# Design review: a minibinder for a VOC domain-containing protein

The target was a VOC domain-containing protein.

Target sequence: MNNVINWFEIPVADMDRAVAFYEPVMQVSLRRETMDCAELAVFPHQDPAPGGALAKFEGIAPSAQGAIIYLHTDHLAATLERVASAGGACVFGPLTLPNDIGTIALFTDSEGNRVGLHQPA

Starting binder sequence: DEEFYIKLAERLRRRAESARNIKLAREARAFGVEAKGSTSPSNKIRLLRMGNAGIAELQKRLQ

Computed backbone of the complex, before any changes:
């Protein structure tokens, strides 16, 4: 069975602000790709896992009520501390799920998106 | 001569727009070329997302 996700985008209003939030929160370096009409900040990616980016394009905008993308973390509590330090907020969880699924939480990012975190068991 | 100044300003403006449009076209084309050579679904989508945005913007400018 093929994975359903081939690419994800997290909409942003201010790319500099969003990069300043996500790099320390996720402890990654984002690769910027910019034209005068569109911007991406690309998360580290290794095939066959799906890749994704912070995205600024005409026709998309941040939302607290849209689809939820769960980002991976090995240390959920520490990640939430970095969310708070970067000006975001935890809005759900942490919640440990049964059957060794792991722990999840939701946070609001610098742009106003609602984004998930998943720490596998 | 006022007419000369107006014509010169218009010529310089058109040259600037053309240079920006050529740059955008080259960038959009480059994304498409790189996408053609990629075997990664994620990378193909990323590259074509950028290339399509450039094409869409050029179509708006050249209406």
């Amino acid at each position: 069975m093929n994975n359903v996700i081939n690419w994800f985008e997290i909409p942003v209003a201010d790319m500099d602000r969003a990069v300043a939030f996500y790099e320390p929160v996720m402890q990654v370096s984002l690769r910027r790709e910019t034209m005068d009409c569109a911007e991406l900040a690309v998360f580290p990616h290794q095939d066959p896992a799906p890749g994704g980016a912070l995205a600024k394009f005409e026709g998309i905008a941040p939302s607290a009520q849209g689809a939820i993308i769960y980002l991976h973390t090995d240390h959920l509590a520490a990640t939430l501390e970095r969310v708070a330090s970067a000006g975001g907020a935890c809005v759900f969880g942490p919640l440990t799920l049964p059957n060794d699924i792991g722990t999840i939480a939701l946070f609001t990012d610098s742009e106003g998106n609602r984004v998930g975190l998943h720490q596998p068991a | 001569d006022e007419e000369f100044y107006i014509k010169l300003a218009e010529r310089l403006r058109r040259r600037a727009e053309s240079a920006r449009n050529i740059k955008l076209a080259r960038e959009a084309r480059a994304f498409g070329v790189e996408a053609k050579g990629s075997t990664s679904p994620s990378n193909k989508i990323r590259l074509l997302r950028m290339g399509n945005a450039g094409i869409a913007e050029l179509q708006k400018r050249l209406q």

All structures and binding effects were predicted by computation, and none was measured experimentally.

## N43H and R49V

In binder helix 3, Asn43 grazed target His45, while Arg49 lay against target Phe57 and formed a salt bridge with Glu9. The mutant was predicted to bind more weakly than the starting design, which remained the running best. His43 made no lasting contact, and Val49 kept Phe57 but lost Glu9. The missing salt bridge was a likely cost, although the changes were not separated.

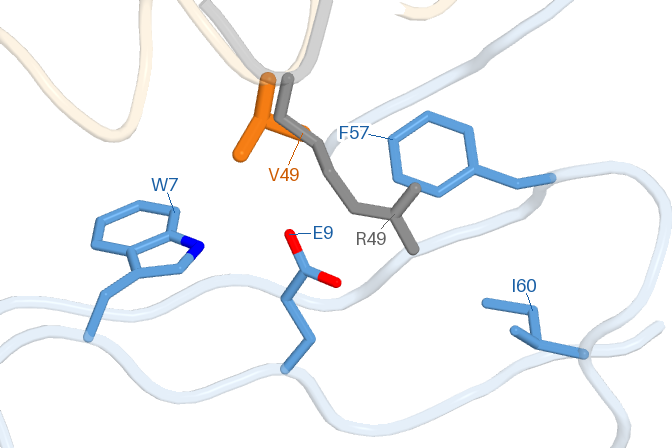
R49V with target Trp7, Glu9, Phe57 and Ile60; the old side chain is gray, the new one orange and target residues blue. In every panel, a dashed line is a polar contact in that particular model; the text counts only contacts that most of the models share.

## L47A

Binder Leu47, in helix 3, had no stable contact with the target. Predicted affinity rose, and L47A was carried forward. Ala47 made no stable contact either, and binder Arg46 lost its packing against target Leu40, so the contacts did not explain the gain.

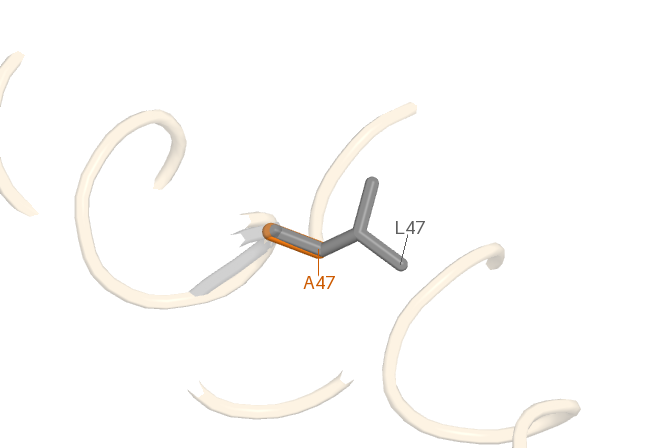
L47A, with no target residue near enough to draw.

## R49E and A53L

Binder Arg49 and Ala53, a helical turn apart, both rested on target Phe57, with Arg49 also bridging to Glu9. Predicted affinity fell sharply against the running best, and no reliable binding arrangement emerged. Glutamate probably repelled Glu9, and leucine may have crowded Phe57.

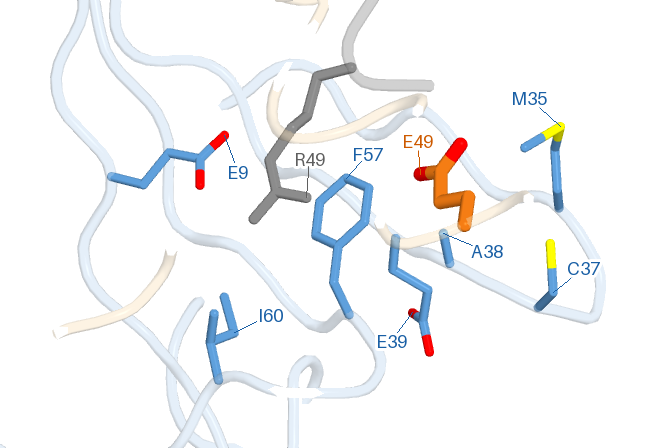
R49E overlaid on the earlier pose, near target Glu9, Phe57 and Ile60.

## L24R and R46V

Leu24 in binder helix 2 touched target Met35 and Cys37. Arg46 in helix 3 lay against target Trp7 and Val42 and paired with Glu33. The mutant was expected to be a much weaker binder and could not be placed with confidence. Valine could not supply the salt bridge, while Arg24 may have brought charge onto a nonpolar patch.

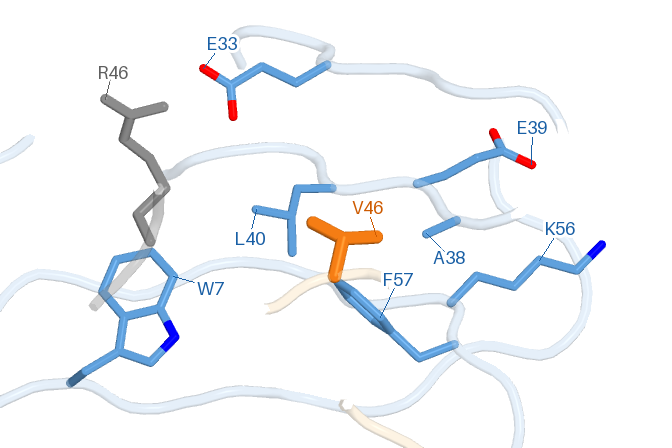
R46V overlaid on the earlier pose, near target Trp7, Glu33 and Leu40.

## F31H and I45Y

Phe31 in binder helix 2 covered target Met35, and Ile45 in helix 3 met the target loop residues Asn6 and Trp7. Predicted affinity fell steeply, leaving the interface uncertain. Histidine may have been too polar for Met35, or tyrosine too bulky for the loop.

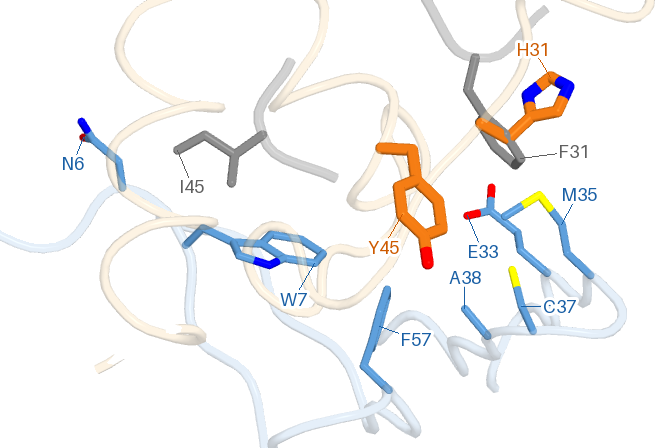
I45Y and F31H overlaid on the earlier pose, near target Asn6, Trp7 and Met35.

## L24Y and R49E

Binder Leu24 sat against target Met35 and Cys37, and binder Arg49 against Glu9 and Phe57. This mutant was predicted to bind far more weakly and gave no dependable complex. Repulsion between Glu49 and target Glu9 was again plausible, though the larger Tyr24 could have contributed.

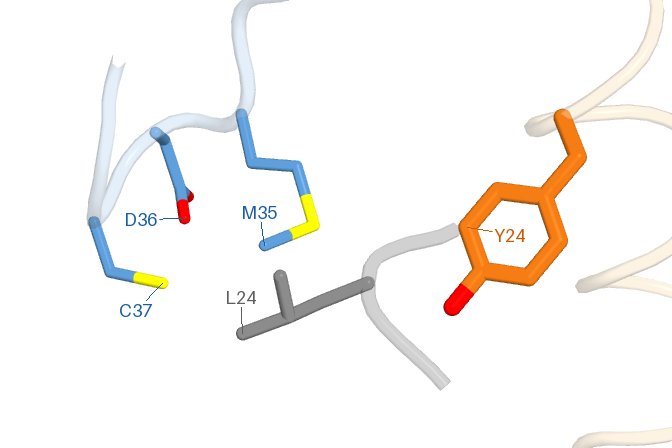
L24Y overlaid on the earlier pose, near target Met35, Asp36 and Cys37.

## I45M and M50S

Binder Ile45 touched target Asn6 and Trp7, while Met50, also in helix 3, nestled among target Glu33, Thr34, Met35, Ala38, Leu40 and Phe57. Predicted affinity fell greatly, and the new contacts could not be established. A small, polar serine probably left that largely hydrophobic site unfilled, but the effect of I45M was not isolated.

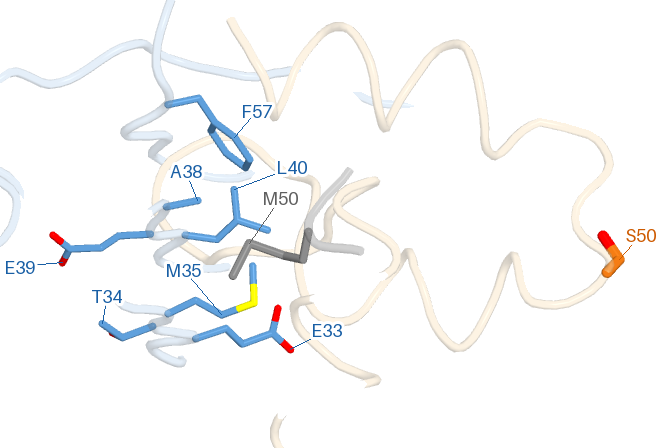
M50S overlaid on the earlier pose, near target Met35, Ala38, Leu40 and Phe57.

## E27Q and F31G

Glu27 and Phe31 in binder helix 2 both leaned on target Met35. The mutant was expected to be a far weaker binder, with no trustworthy placement. Glycine removed the aromatic ring and may have loosened the helix, a likelier cause than the milder change to glutamine.

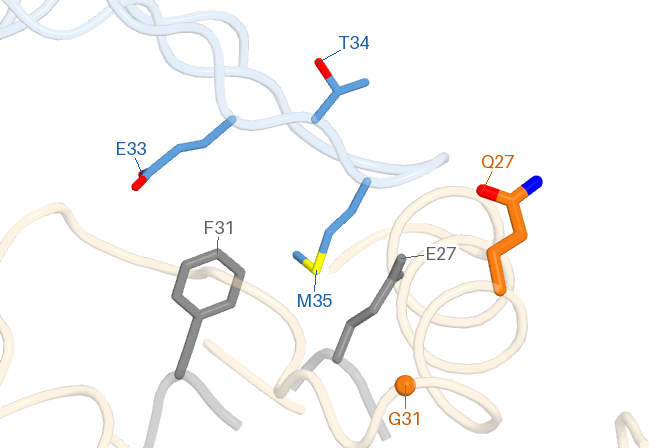
F31G and E27Q overlaid on the earlier pose, near target Glu33, Thr34 and Met35.

## P41S and R49Y

Pro41, at the start of binder helix 3, touched target Asn6, and binder Arg49 engaged Glu9 and Phe57. Predicted affinity fell far below that of the running best, and the binding mode was unresolved. Tyrosine lacked the charge to pair with Glu9, and removing proline may have altered the start of the helix.

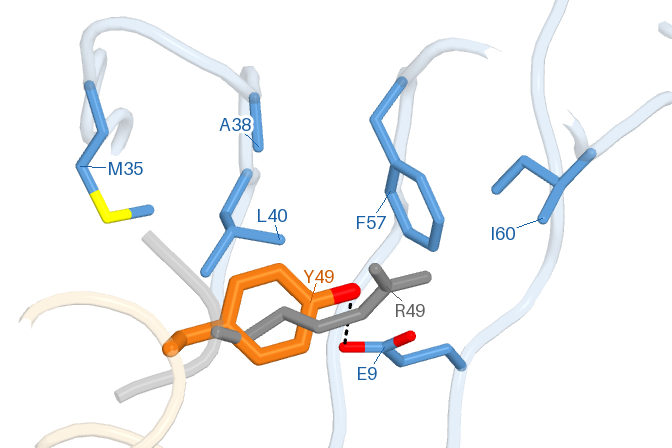
R49Y with target Glu9, Leu40, Phe57 and Ile60.

## L24I and R46K

Binder Leu24 contacted target Met35 and Cys37, while binder Arg46 contacted Trp7, Glu33 and Val42. Although both changes were conservative, the mutant was predicted to bind much more weakly and had no reliable orientation. Lysine kept the charge but perhaps could not replace arginine's flat, hydrogen-bonding guanidinium group. Isoleucine's different branching may also have mattered.

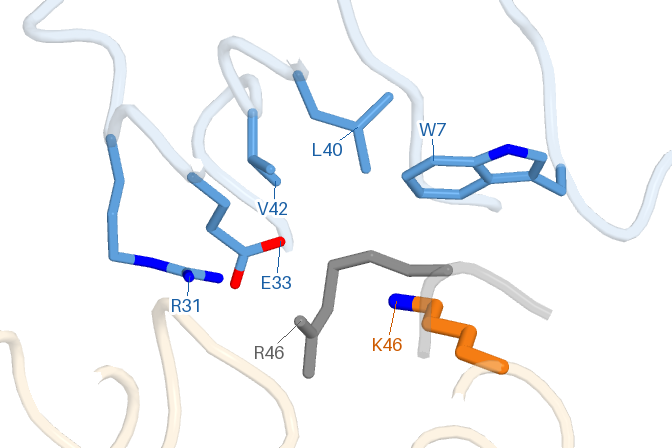
R46K overlaid on the earlier pose, near target Trp7, Glu33 and Val42.

## E27R and R61V

Binder Glu27 touched target Met35, and Arg61, near the end of binder helix 3, formed a salt bridge with target Asp36. Predicted affinity fell. Arg27 kept Met35 and added a hydrogen bond to the backbone of target Thr34, but Val61 made no steady contact. Binder Glu57 also left target Cys37 and approached the like-charged Asp36. The poorer charge balance there may have outweighed the new bond.

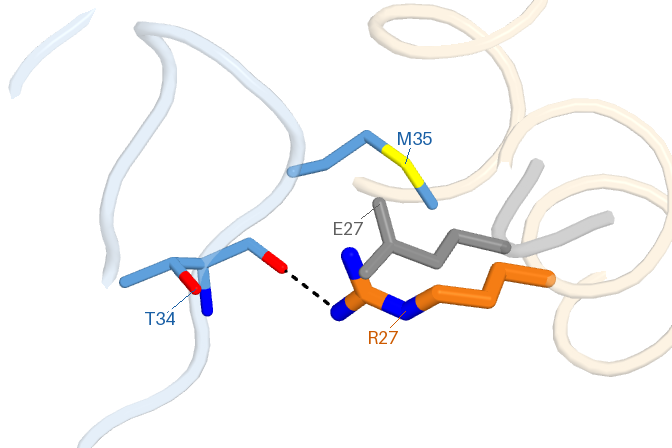
E27R with target Thr34 and Met35.

## I45V and R46K

Binder Ile45 and Arg46 shared target Trp7, with the former also touching Asn6 and the latter Glu33 and Val42. The mutant was expected to be a much weaker binder, and its contacts remained uncertain. A second large loss involving lysine suggested that charge alone was insufficient at position 46, although the shorter Val45 could also have reduced packing.

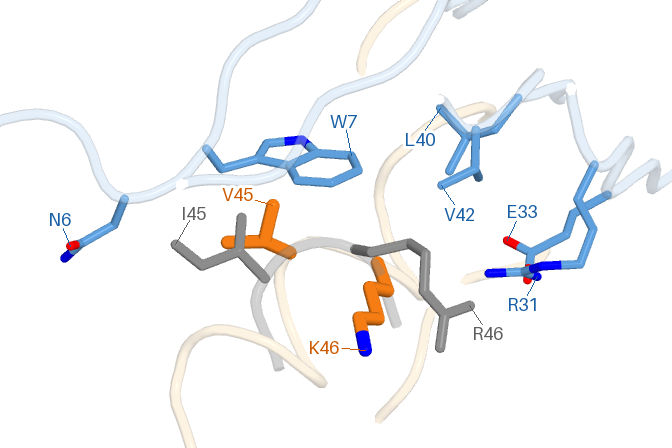
R46K and I45V overlaid on the earlier pose, near target Asn6, Trp7, Glu33 and Val42.

## F31Y and R46Q

Binder Phe31 rested on target Met35, while binder Arg46 paired with Glu33 beside Trp7 and Val42. Predicted affinity fell sharply, and no convincing complex emerged. Neutral glutamine could not keep the salt bridge, which was a likely cause. The running best still carried only L47A.

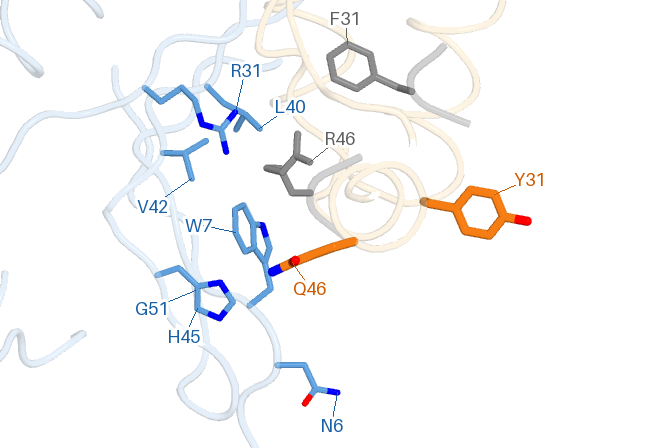
R46Q and F31Y overlaid on the earlier pose, near target Trp7, Arg31, Leu40 and Val42.

## A19P and F31Y

In binder helix 2, Ala19 had no lasting target contact, and Phe31 lay on target Met35. The mutant was predicted to bind more tightly, and both changes joined L47A in the running best. Tyr31 kept Met35 and added a hydrogen bond to target Glu33, while binder Arg46 regained target Leu40.

Tyrosine plausibly helped by adding a hydroxyl while preserving the ring, though Pro19, also without steady contact, could have influenced the backbone. The result pointed to R46Q as the likelier liability in the previous mutant.

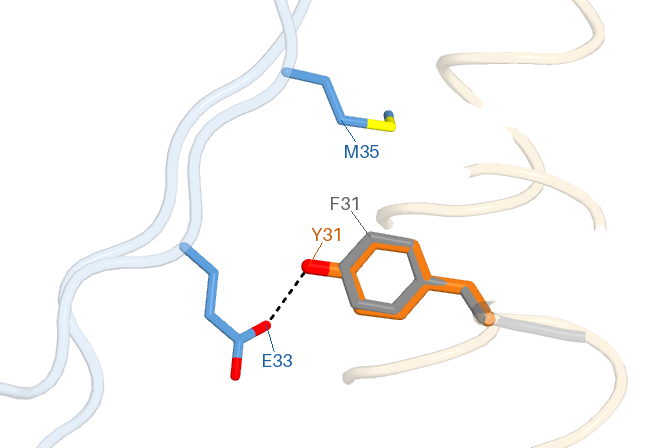
F31Y with target Glu33 and Met35.

## R49Q and M50V

Binder Arg49 paired with target Glu9 and touched Phe57, and binder Met50 filled the site around Met35, Leu40 and Phe57. Predicted affinity fell steeply relative to the new running best, and the mutant could not be positioned reliably. Glutamine's lack of charge and valine's short reach could each have contributed.

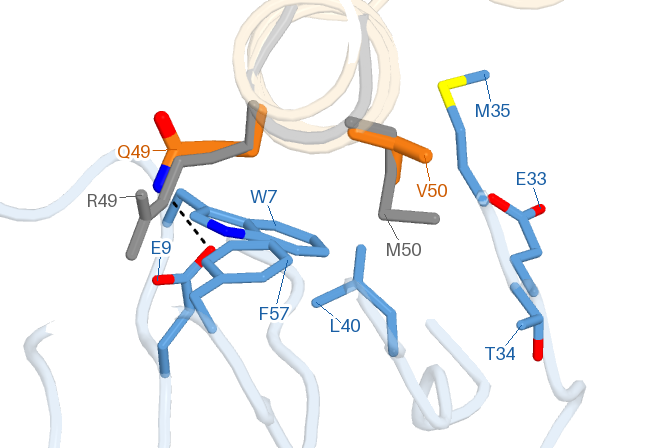
M50V and R49Q with target Glu9, Met35, Leu40 and Phe57.

## E17R and G32L

Neither Glu17, in a binder loop, nor Gly32, in helix 2, touched the target consistently. The mutant was expected to be a stronger binder, and both changes were kept. Arg17 and Leu32 also lacked stable target contacts, so the interface offered no explanation. Replacing glycine may have steadied helix 2, but that change was not tested alone.

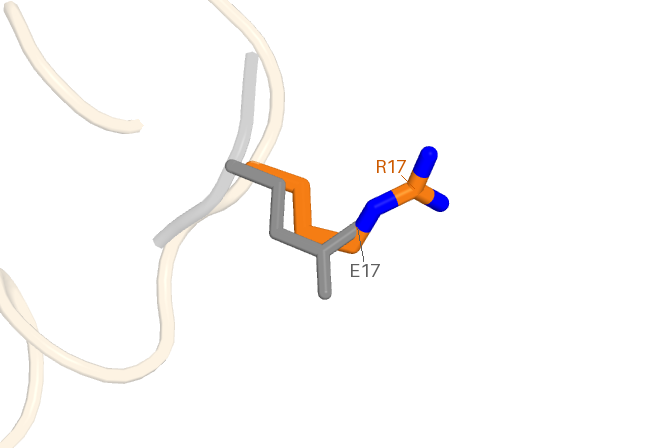
E17R, with no target residue near enough to draw.

## E17R, A19P, F31Y, G32L and L47A together

The best design overall carried these five changes. It had a confidently modelled interface and was predicted to bind far more tightly than the starting design.

Final binder sequence: DEEFYIKLAERLRRRARSPRNIKLAREARAYLVEAKGSTSPSNKIRALRMGNAGIAELQKRLQ

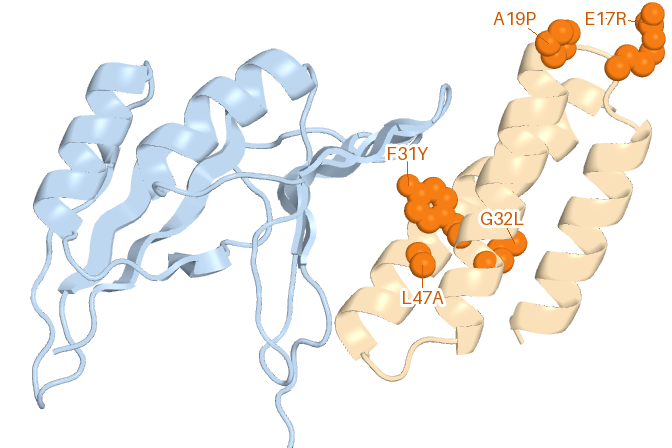
The final complex, with the target pale blue, the binder pale orange and side chains that differ from the start as orange spheres.

The predictions favored an interface centered on binder helix 3. Arginine suited position 46, against target Trp7 and Glu33, and position 49, against target Glu9 and Phe57, probably because it combined long-chain packing with a salt bridge. Position 50 suited a long, flexible hydrophobic side chain among target Met35, Ala38, Leu40 and Phe57. Binder Ile45 added packing at target Trp7, as did the small Ala53 at Phe57.

On helix 2, the favored design covered target Met35 with Leu24, Glu27 and Tyr31, whose hydroxyl could also reach Glu33. Binder Arg20 and Arg61 paired with target Asp36, and Lys60 with target Glu58. Binder Ser40 hydrogen-bonded to target Asp47, and Ser42 to the backbone of Asn6 and Gly51. Of these five polar residues, only Arg61 was varied.

Because interface changes came in pairs, individual preferences remained inferences. Overall, the predictions favored keeping positive charges opposite the target's acids and exploring positions outside the interface. They weighed against replacing binder Arg46, even with lysine, neutralizing or reversing Arg49, shortening Met50, or putting histidine or glycine at position 31.